# Antibody replacements against a bacterial GIY-YIG nuclease family protein

This site on a bacterial GIY-YIG nuclease family protein poses a mixed chemical problem. Aromatic and aliphatic side chains lie among charged ones, so an antibody must cover greasy surface without stranding polar groups away from water. All structures and binding effects here are computed, not measured, and may be mistaken.

Target: MPRKYSFYVYILANSTYTVFYTGVTNDLDKRIWQHKRKESKFTSKYNCDILLYYEHFTYIQNAIAREKQLKKWKREWKIQLIKTMNPEMIDLAKDWYKDAL

Starting antibody Fv: VH: QVQLVESGGGVVRPGRSLRLSCAASGFSIKDYSMNWVRQAPGKGLEWVAYIRDLSGRTYYRDSVKGRFTISRDDSKNTLYLQMNSLRTEDTAVYYCARTISGADIPYGPKAGMDVWGLGTTVTVSS VL: DIVMTQSPLSLSVTPGEPASISCRSSQSLEIAGLLNFLDWYLQKPGHSPQLLIYLGSNRFSGVPDRFSGSGSGTEYTLKISRVEAEDVGVYYCMQSLQGRRTFGQGTKLEIK

A model of the two together, with the target as the first chain:
Amino acid sequence: MPRKYSFYVYILANSTYTVFYTGVTNDLDKRIWQHKRKESKFTSKYNCDILLYYEHFTYIQNAIAREKQLKKWKREWKIQLIKTMNPEMIDLAKDWYKDAL
Amino acid sequence: QVQLVESGGGVVRPGRSLRLSCAASGFSIKDYSMNWVRQAPGKGLEWVAYIRDLSGRTYYRDSVKGRFTISRDDSKNTLYLQMNSLRTEDTAVYYCARTISGADIPYGPKAGMDVWGLGTTVTVSS
Amino acid sequence: DIVMTQSPLSLSVTPGEPASISCRSSQSLEIAGLLNFLDWYLQKPGHSPQLLIYLGSNRFSGVPDRFSGSGSGTEYTLKISRVEAEDVGVYYCMQSLQGRRTFGQGTKLEIK
Repeated sequence: MPRKYSFYVYILANSTYTVFYTGVTNDLDKRIWQHKRKESKFTSKYNCDILLYYEHFTYIQNAIAREKQLKKWKREWKIQLIKTMNPEMIDLAKDWYKDAL
Repeated sequence: QVQLVESGGGVVRPGRSLRLSCAASGFSIKDYSMNWVRQAPGKGLEWVAYIRDLSGRTYYRDSVKGRFTISRDDSKNTLYLQMNSLRTEDTAVYYCARTISGADIPYGPKAGMDVWGLGTTVTVSS
Repeated sequence: DIVMTQSPLSLSVTPGEPASISCRSSQSLEIAGLLNFLDWYLQKPGHSPQLLIYLGSNRFSGVPDRFSGSGSGTEYTLKISRVEAEDVGVYYCMQSLQGRRTFGQGTKLEIK
């Protein structure tokens, strides 16, 4: 069922948590799957496929503005923010695709 | 119009079980973190549990952990609270509440509970 | 868990006069120097709670502009610039910083 008026801003990390990637999408499940299958130019180069954090929006303008803001944030600020949702800094999507593989 | 309606409250003896339901309309429950908040007679608000949007991770206050289970059925757009091994101190009005989304905050994480139901009363007595 | 302490626990106010309610947390609710994970609710007599202020200072849609939230770190304040009869009820602060939410004890506001 297609989702209308749902947007997500998200943060990925590589396996060593040395590279963070911030993105925006209208379909988080599909987009994270694409990252895990290495179908994105930036995240495939740095192997960023661990979902650390996400925020839901109903207005695309707000999601875009948030993405731009987070891209400018210091790493330490992103870690503080991530820990509000994900204190163990684990892959929030680790169980999303177990039926697919 | 966005609405939450609780049901399933009642009078039960200690040690028994109840299942509360919260029917949501006007939005898709899977896109929001959902909460149960309770209020004992004459007392303040007490957060009980919540379930995160998408991931489905659950969190509980210590006093109900292992006895209560929050869950949702996205196809029925309904939130549940299964309450086992009920105690007299669980007597309260139970509210279902939705965590605010980014619709009202152009910058920042989800916070606050913007939609509340009217509550359903649970009485645990001998 | 983060302990939330409200003061006063009860407040009598003459209509038209200001009111101020404080909320103190056992640890900082502030992230990145600008996000304050503190919300304010009002429960009117016989009603469900309603959101007034989220993330420290943001007024929720439909809340009158006489309500304002301020503070940072461990200390937060809800102010009502001119109290009206409809403002009677119990006010709660709540922290939303970590997975487990915790409420303050509540502050009962009455009209003199």

Numbering is sequential along each chain. Each mutant is built on the running best and compared with it.

## Heavy-chain Ser28→Lys + light-chain Gly99→Pro

Q: Neither Ser28 in CDR-H1 nor Gly99 in CDR-L3 steadily touches the target. Does replacing them matter?

A: The mutant ranks better and becomes the running best. Lys28 makes no steady contact, while Pro99 rests against target Thr84 and Pro87. Elsewhere, light-chain Ile31 reaches target Trp73 and two hydrogen bonds disappear. Proline's packing and rigidity may explain the gain, though its effect is not isolated.

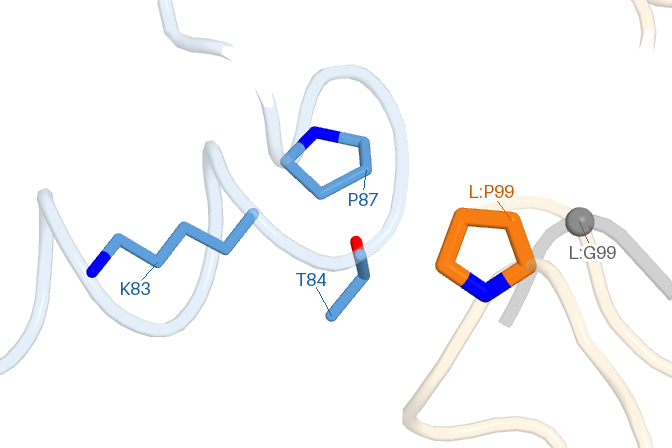
Light-chain Gly99→Pro, old residue gray and new orange, with target Lys83, Thr84 and Pro87 in blue. In every panel, a dashed line is a polar contact in that particular model; the text counts only contacts that most of the models share.

## Heavy-chain Ala103→Thr + light-chain Leu35→Trp

Q: Ala103 in CDR-H3 grazes target Thr58 and Tyr59, and Leu35 in CDR-L1 lies against target Trp73. What do larger side chains do?

A: The calculation strongly disfavors them and finds no reliable binding pose. Crowding is possible, but neither replacement can be singled out.

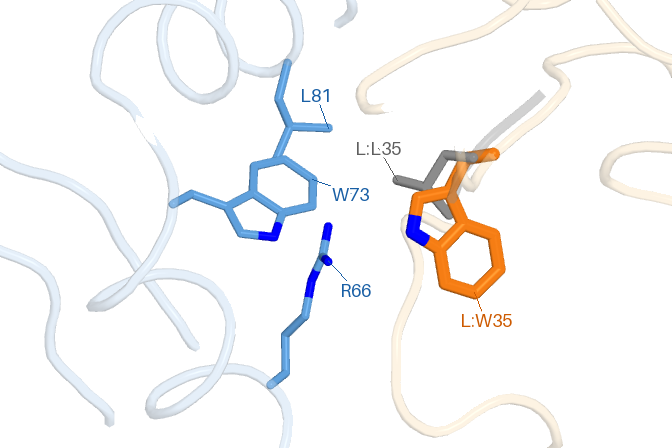
Light-chain Leu35→Trp with target Arg66, Trp73 and Leu81.

## Heavy-chain Tyr107→Ala + light-chain Ile31→Phe + light-chain Ala32→Val

Q: Tyr107 in CDR-H3 skims target Phe57, Asn62, Arg66 and Gln69. In CDR-L1, Ile31 meets target Trp73 and Gln80, and Ala32 meets Trp73 and Trp77. How does redistributing bulk fare?

A: It ranks far worse, and the antibody's placement becomes uncertain. The enlarged light-chain residues may not fit beside the tryptophans.

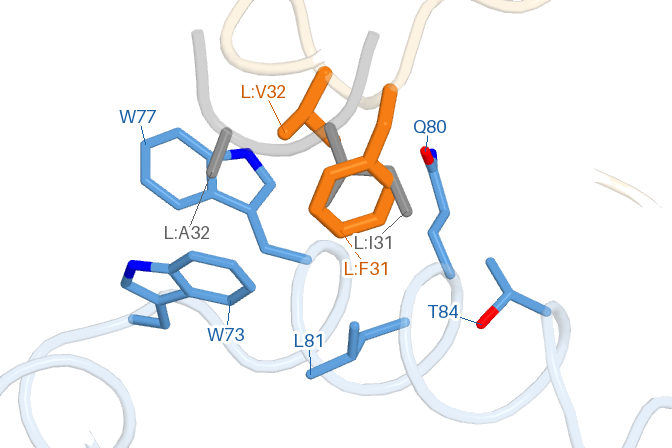
Light-chain Ile31→Phe + Ala32→Val with target Trp73, Trp77 and Gln80.

## Heavy-chain Leu54→Glu + heavy-chain Gly108→Trp

Q: Leu54 in CDR-H2 nestles against target Tyr8 and Tyr54, while Gly108 in CDR-H3 brushes target Glu55, Phe57 and Arg66. What follows from adding charge and bulk?

A: This is a much poorer predicted binder, without a dependable pose. Burying a carboxylate against aromatic rings could be costly, as could forcing tryptophan into glycine's space.

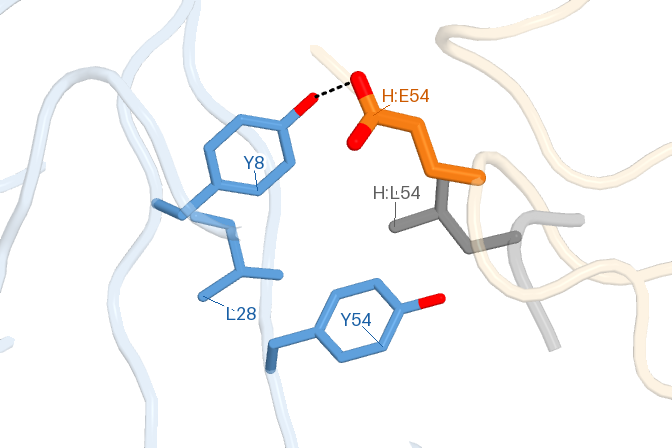
Heavy-chain Leu54→Glu with target Tyr8, Leu28 and Tyr54.

## Heavy-chain Gly108→Asn + light-chain Ala32→Lys

Q: How do polar replacements fare at Gly108, near target Glu55 and Arg66, and at Ala32, against target Trp73 and Trp77?

A: They are expected to reduce affinity sharply. No trustworthy pose emerges, so a shortage of room at either position is only a guess.

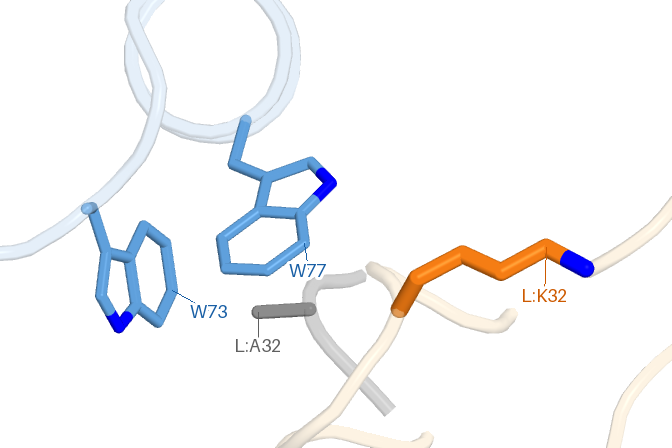
Light-chain Ala32→Lys with target Trp73 and Trp77.

## Heavy-chain Tyr59→Phe + light-chain Phe37→Trp

Q: Tyr59 in CDR-H2 touches target Pro87 and hydrogen-bonds to Glu88 and the Met85 backbone. Phe37 in CDR-L1 covers target Thr84. Does the choice of ring matter?

A: The ranking is about level, so the running best stays. Phe59 keeps its contact with Pro87 but loses both hydrogen bonds, while Trp37 adds target Leu81. Extra packing may offset the missing hydroxyl.

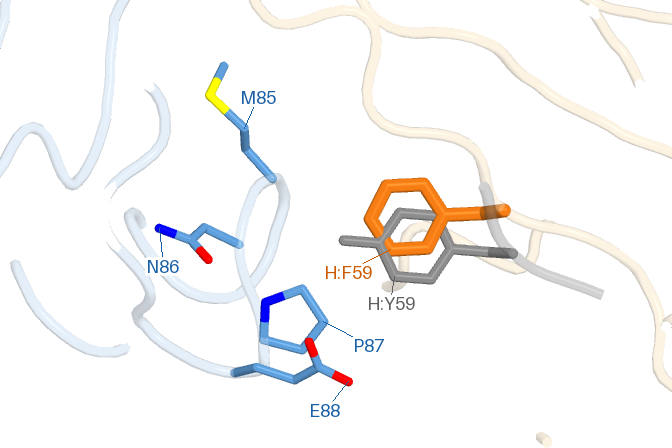
Heavy-chain Tyr59→Phe with target Met85, Pro87 and Glu88.

## Heavy-chain Leu54→Phe + heavy-chain Arg57→Tyr + heavy-chain Tyr107→Ser

Q: Leu54 contacts target Tyr8 and Tyr54, and Tyr107 makes only glancing contacts. Arg57 in CDR-H2 forms a salt bridge with target Glu88 and touches Ile90 and Leu92. What if all three change?

A: Predicted affinity hardly moves, and the mutant is not kept. Phe54 meets target Leu28, Asp29, Tyr54 and Trp96. Tyr57 retains Ile90 without the salt bridge, and Ser107 stays marginal. Broader hydrophobic contact may balance the lost charge pair.

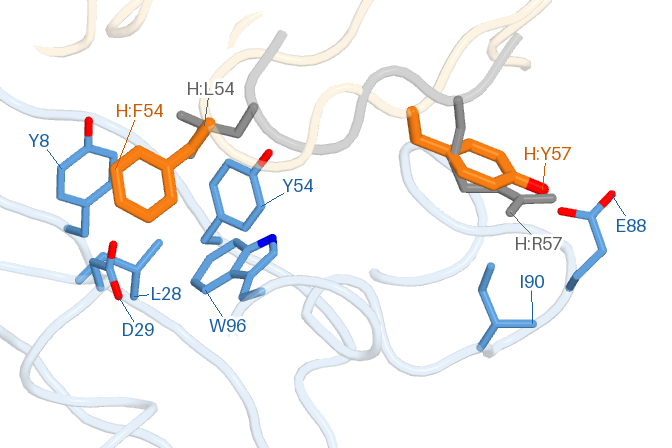
Heavy-chain Leu54→Phe + Arg57→Tyr with target Tyr54, Glu88, Ile90 and Trp96.

## Heavy-chain Tyr107→Phe + heavy-chain Pro109→Leu + light-chain Ile31→Leu

Q: Tyr107 brushes the surface around target Arg66, Pro109 in CDR-H3 sits on target Leu81, and Ile31 meets target Trp73 and Gln80. How do these nonpolar replacements rank?

A: They rank far worse, with no convincing pose. Even similar chemistry can alter branching or loop shape, but the cause here is unresolved.

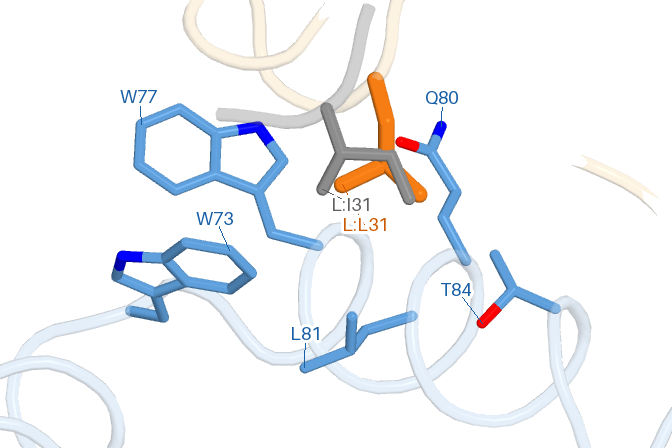
Light-chain Ile31→Leu with target Trp73, Trp77 and Gln80.

## Light-chain Ile31→Ser

Q: What happens when Ile31 alone, against target Trp73 and Gln80, becomes small and polar?

A: The mutant ranks about the same and is not carried forward. It adopts a different pose, with Ser31 hydrogen-bonding to target Asp95, so the tie does not show that serine suits the original patch.

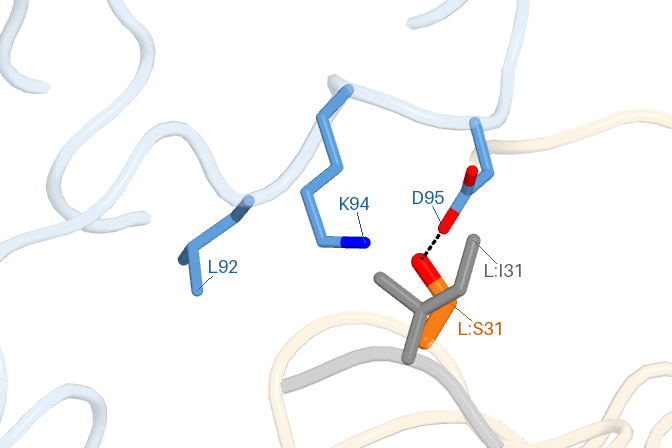
Light-chain Ile31→Ser with target Leu92, Lys94 and Asp95, the old binder laid onto the new pose.

## Heavy-chain Gly102→Arg + heavy-chain Pro106→Gly + heavy-chain Gly108→Asn

Q: In CDR-H3, Gly102 lightly touches target His56, Pro106 skims target Phe57 and Asn62, and Gly108 lies by target Glu55, Phe57 and Arg66. What does reworking this loop do?

A: The calculation disfavors it. Arg102 reaches Glu55, but Gly106 has no steady contact and Asn108 only grazes Arg66. Heavy-chain Tyr59 and Lys110 also lose contacts. Moving glycines and removing proline may disturb the loop's shape.

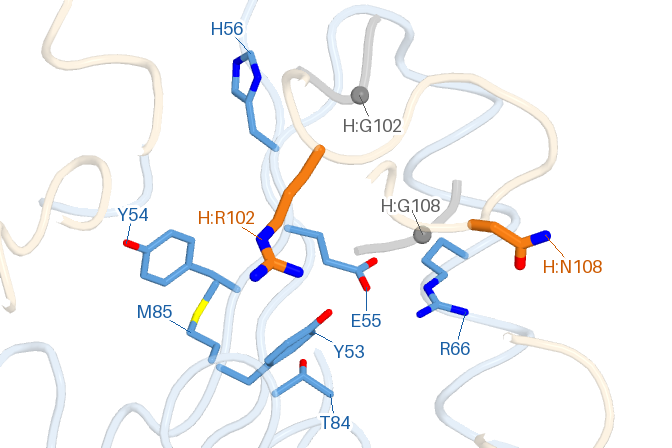
Heavy-chain Gly102→Arg + Gly108→Asn with target Glu55, His56 and Arg66.

## Heavy-chain Pro106→Arg + light-chain Leu97→Asp

Q: Pro106 skims target Phe57 and Asn62, and Leu97 in CDR-L3 brushes target Lys83 and Thr84. What do charges do here?

A: They yield a far poorer predicted binder that cannot be placed reliably. The light original contacts do not explain so large a drop.

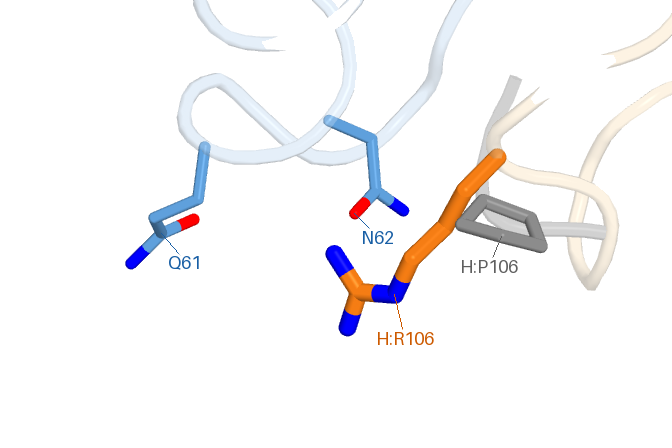
Heavy-chain Pro106→Arg with target Gln61 and Asn62, the mutant laid onto the earlier pose.

## Heavy-chain Arg52→Glu + heavy-chain Leu54→Asn + light-chain Ala32→Leu

Q: Arg52 in CDR-H2 leans on target Met85, Leu54 on target Tyr8 and Tyr54, and Ala32 on target Trp73 and Trp77. How does this combination fare?

A: It is strongly disfavored, leaving the pose uncertain. Charge reversal, lost hydrophobic packing and crowding at the tryptophans are all possible causes.

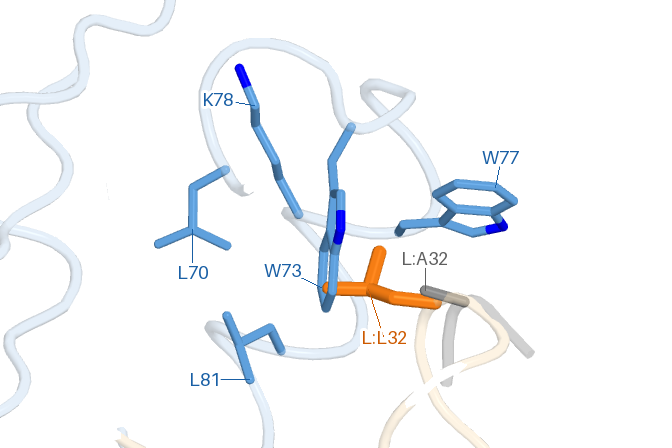
Light-chain Ala32→Leu with target Trp73 and Trp77, the mutant laid onto the earlier pose.

## Heavy-chain Tyr59→Thr + light-chain Leu35→Met

Q: Tyr59 engages target Met85, Pro87 and Glu88, while Leu35 touches target Trp73. What do a shorter alcohol and a flexible thioether bring?

A: The mutant ranks worse. Met35 still meets Trp73, but Thr59 has no steady contact. Since phenylalanine was tolerated in another mutant, the ring at heavy-chain 59 may matter more than its hydroxyl.

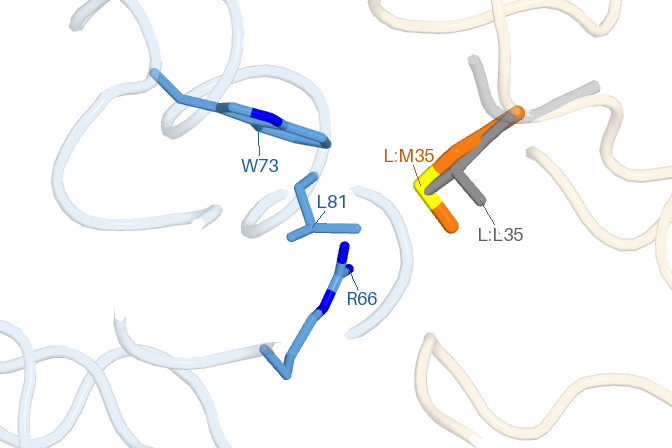
Light-chain Leu35→Met with target Arg66, Trp73 and Leu81.

## Heavy-chain Gly102→Asn + heavy-chain Tyr107→Asn

Q: Gly102 grazes target His56, and Tyr107 skims target Phe57, Asn62, Arg66 and Gln69. What do two amides change?

A: The ranking barely shifts, and the running best stands. Asn102 lightly touches target His56 through Thr58, while Asn107 loses steady contact. Heavy-chain Ala103 gains a backbone hydrogen bond to His56, and heavy-chain Tyr59 loses its bond to target Met85. Gains and losses may cancel.

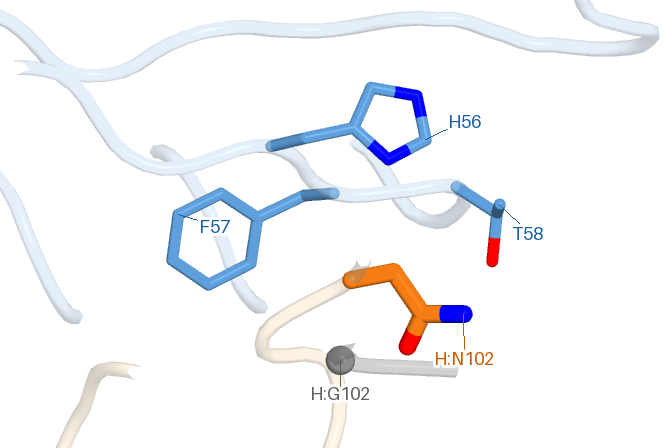
Heavy-chain Gly102→Asn with target His56, Phe57 and Thr58.

## Heavy-chain Lys28→Ser + heavy-chain Pro109→Val + light-chain Leu97→Tyr

Q: Lys28 has no steady partner, Pro109 rests on target Leu81, and Leu97 brushes target Lys83 and Thr84. What comes of restoring serine while changing the other two?

A: The calculation favors this mutant, now the running best. Ser28 remains unengaged, Val109 lightly touches target Tyr53, Glu55, Arg66 and Leu81, and Tyr97 also grazes target Gln80. Although some contacts disappear elsewhere, the heavy-chain Gly108 backbone gains a hydrogen bond to Glu55, suggesting a better-seated CDR-H3.

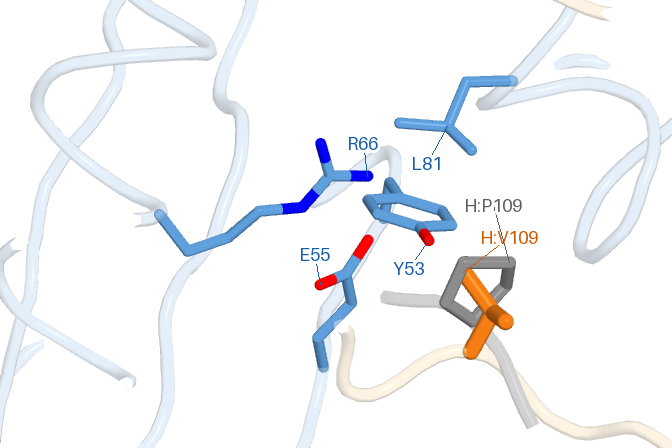
Heavy-chain Pro109→Val with target Tyr53, Glu55, Arg66 and Leu81.

## Heavy-chain Arg52→Gln

Q: Arg52 now lies against target Met85 and hydrogen-bonds to its backbone. How does a neutral amide compare?

A: It is expected to enhance affinity and joins the running best. Gln52 keeps the hydrogen bond without the packing. Heavy-chain Ser55 and Ser101 gain hydrogen bonds to target Tyr54 and His56, respectively, and heavy-chain Val109 settles against target Glu55. The shorter side chain may let these loops approach more closely.

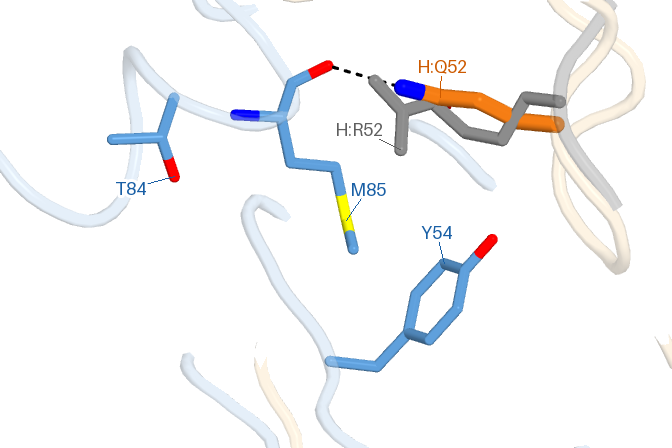
Heavy-chain Arg52→Gln with target Tyr54, Thr84 and Met85.

## Light-chain Ala32→Tyr

Q: Ala32 presents a methyl group to target Trp73 and Trp77. What does an aromatic ring do there?

A: The mutant ranks far worse. Tyr32 still touches both tryptophans, but heavy-chain Gly108 loses its hydrogen bond to target Glu55. Extra bulk may displace the antibody, which fits the valine, lysine and leucine mutants at this position.

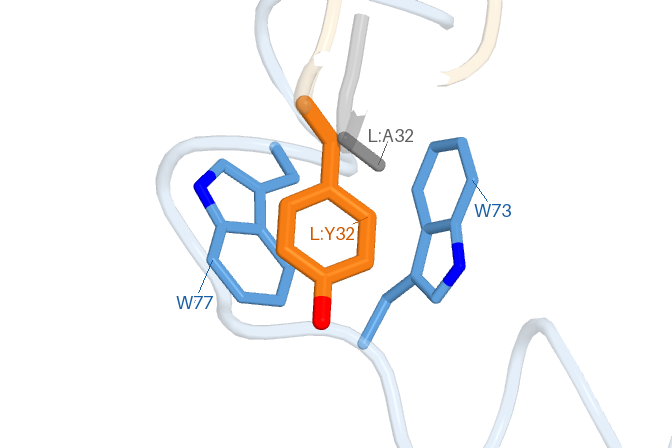
Light-chain Ala32→Tyr with target Trp73 and Trp77.

## Heavy-chain Lys30→Gln + heavy-chain Ser101→Pro + heavy-chain Ala103→Lys

Q: Lys30 in CDR-H1 lacks a steady contact. In CDR-H3, Ser101 hydrogen-bonds to target His56 and Ala103 grazes target Asn62. What does replacing them do?

A: It gives a poorer predicted binder. Neither Gln30 nor Pro101 holds a contact, and Lys103 meets target Thr58 close to the positive Arg3. Repulsion and the lost hydrogen bond may both contribute.

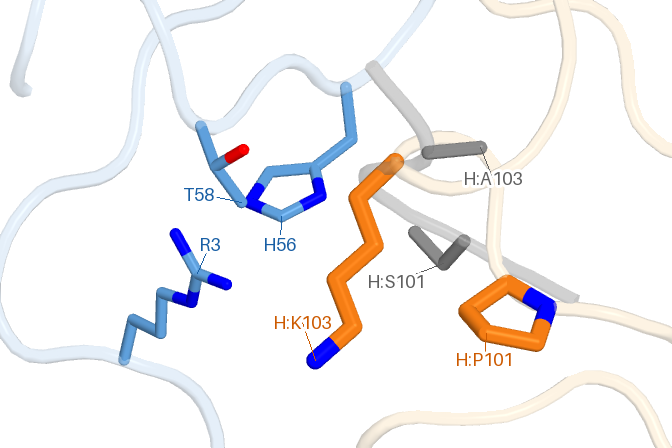
Heavy-chain Ala103→Lys + Ser101→Pro with target Arg3, His56 and Thr58.

## What this target wants from a binder

The overall best carries heavy-chain Arg52→Gln + Pro109→Val and light-chain Leu97→Tyr + Gly99→Pro. It ranks far better than the start, with a confidently predicted interface.

Final antibody Fv: VH: QVQLVESGGGVVRPGRSLRLSCAASGFSIKDYSMNWVRQAPGKGLEWVAYIQDLSGRTYYRDSVKGRFTISRDDSKNTLYLQMNSLRTEDTAVYYCARTISGADIPYGVKAGMDVWGLGTTVTVSS VL: DIVMTQSPLSLSVTPGEPASISCRSSQSLEIAGLLNFLDWYLQKPGHSPQLLIYLGSNRFSGVPDRFSGSGSGTEYTLKISRVEAEDVGVYYCMQSYQPRRTFGQGTKLEIK

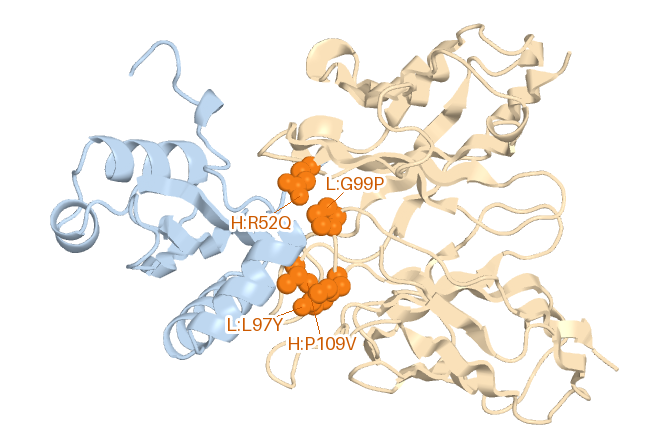
The final complex, target pale blue and binder pale orange, with side chains that differ from the start as orange spheres.

In the light chain, the predictions favor a small Ala32 against target Trp73 and Trp77, with nonpolar Ile31 alongside. Light-chain Phe37, Tyr97 and Pro99 gather their rings around target Thr84, although the last two arrive only in combined mutants.

In the heavy chain, they favor a hydrophobic residue at 54 against target Tyr54 and Trp96, an aromatic ring at 59 against target Pro87, and neutral Gln52 bonding to the target Met85 backbone. Heavy-chain Arg57 pairs with target Glu88 but appears replaceable, as does heavy-chain Tyr107. The favored CDR-H3 has Ser101 bonding to target His56, with Gly108 and Val109 against target Glu55.

The calculation argues most clearly against enlarging light-chain Ala32. On the weaker evidence of combined replacements, it also disfavors polar residues at heavy-chain 54, bulk at heavy-chain 108, loss of heavy-chain Pro106 and positive charge near target Arg3.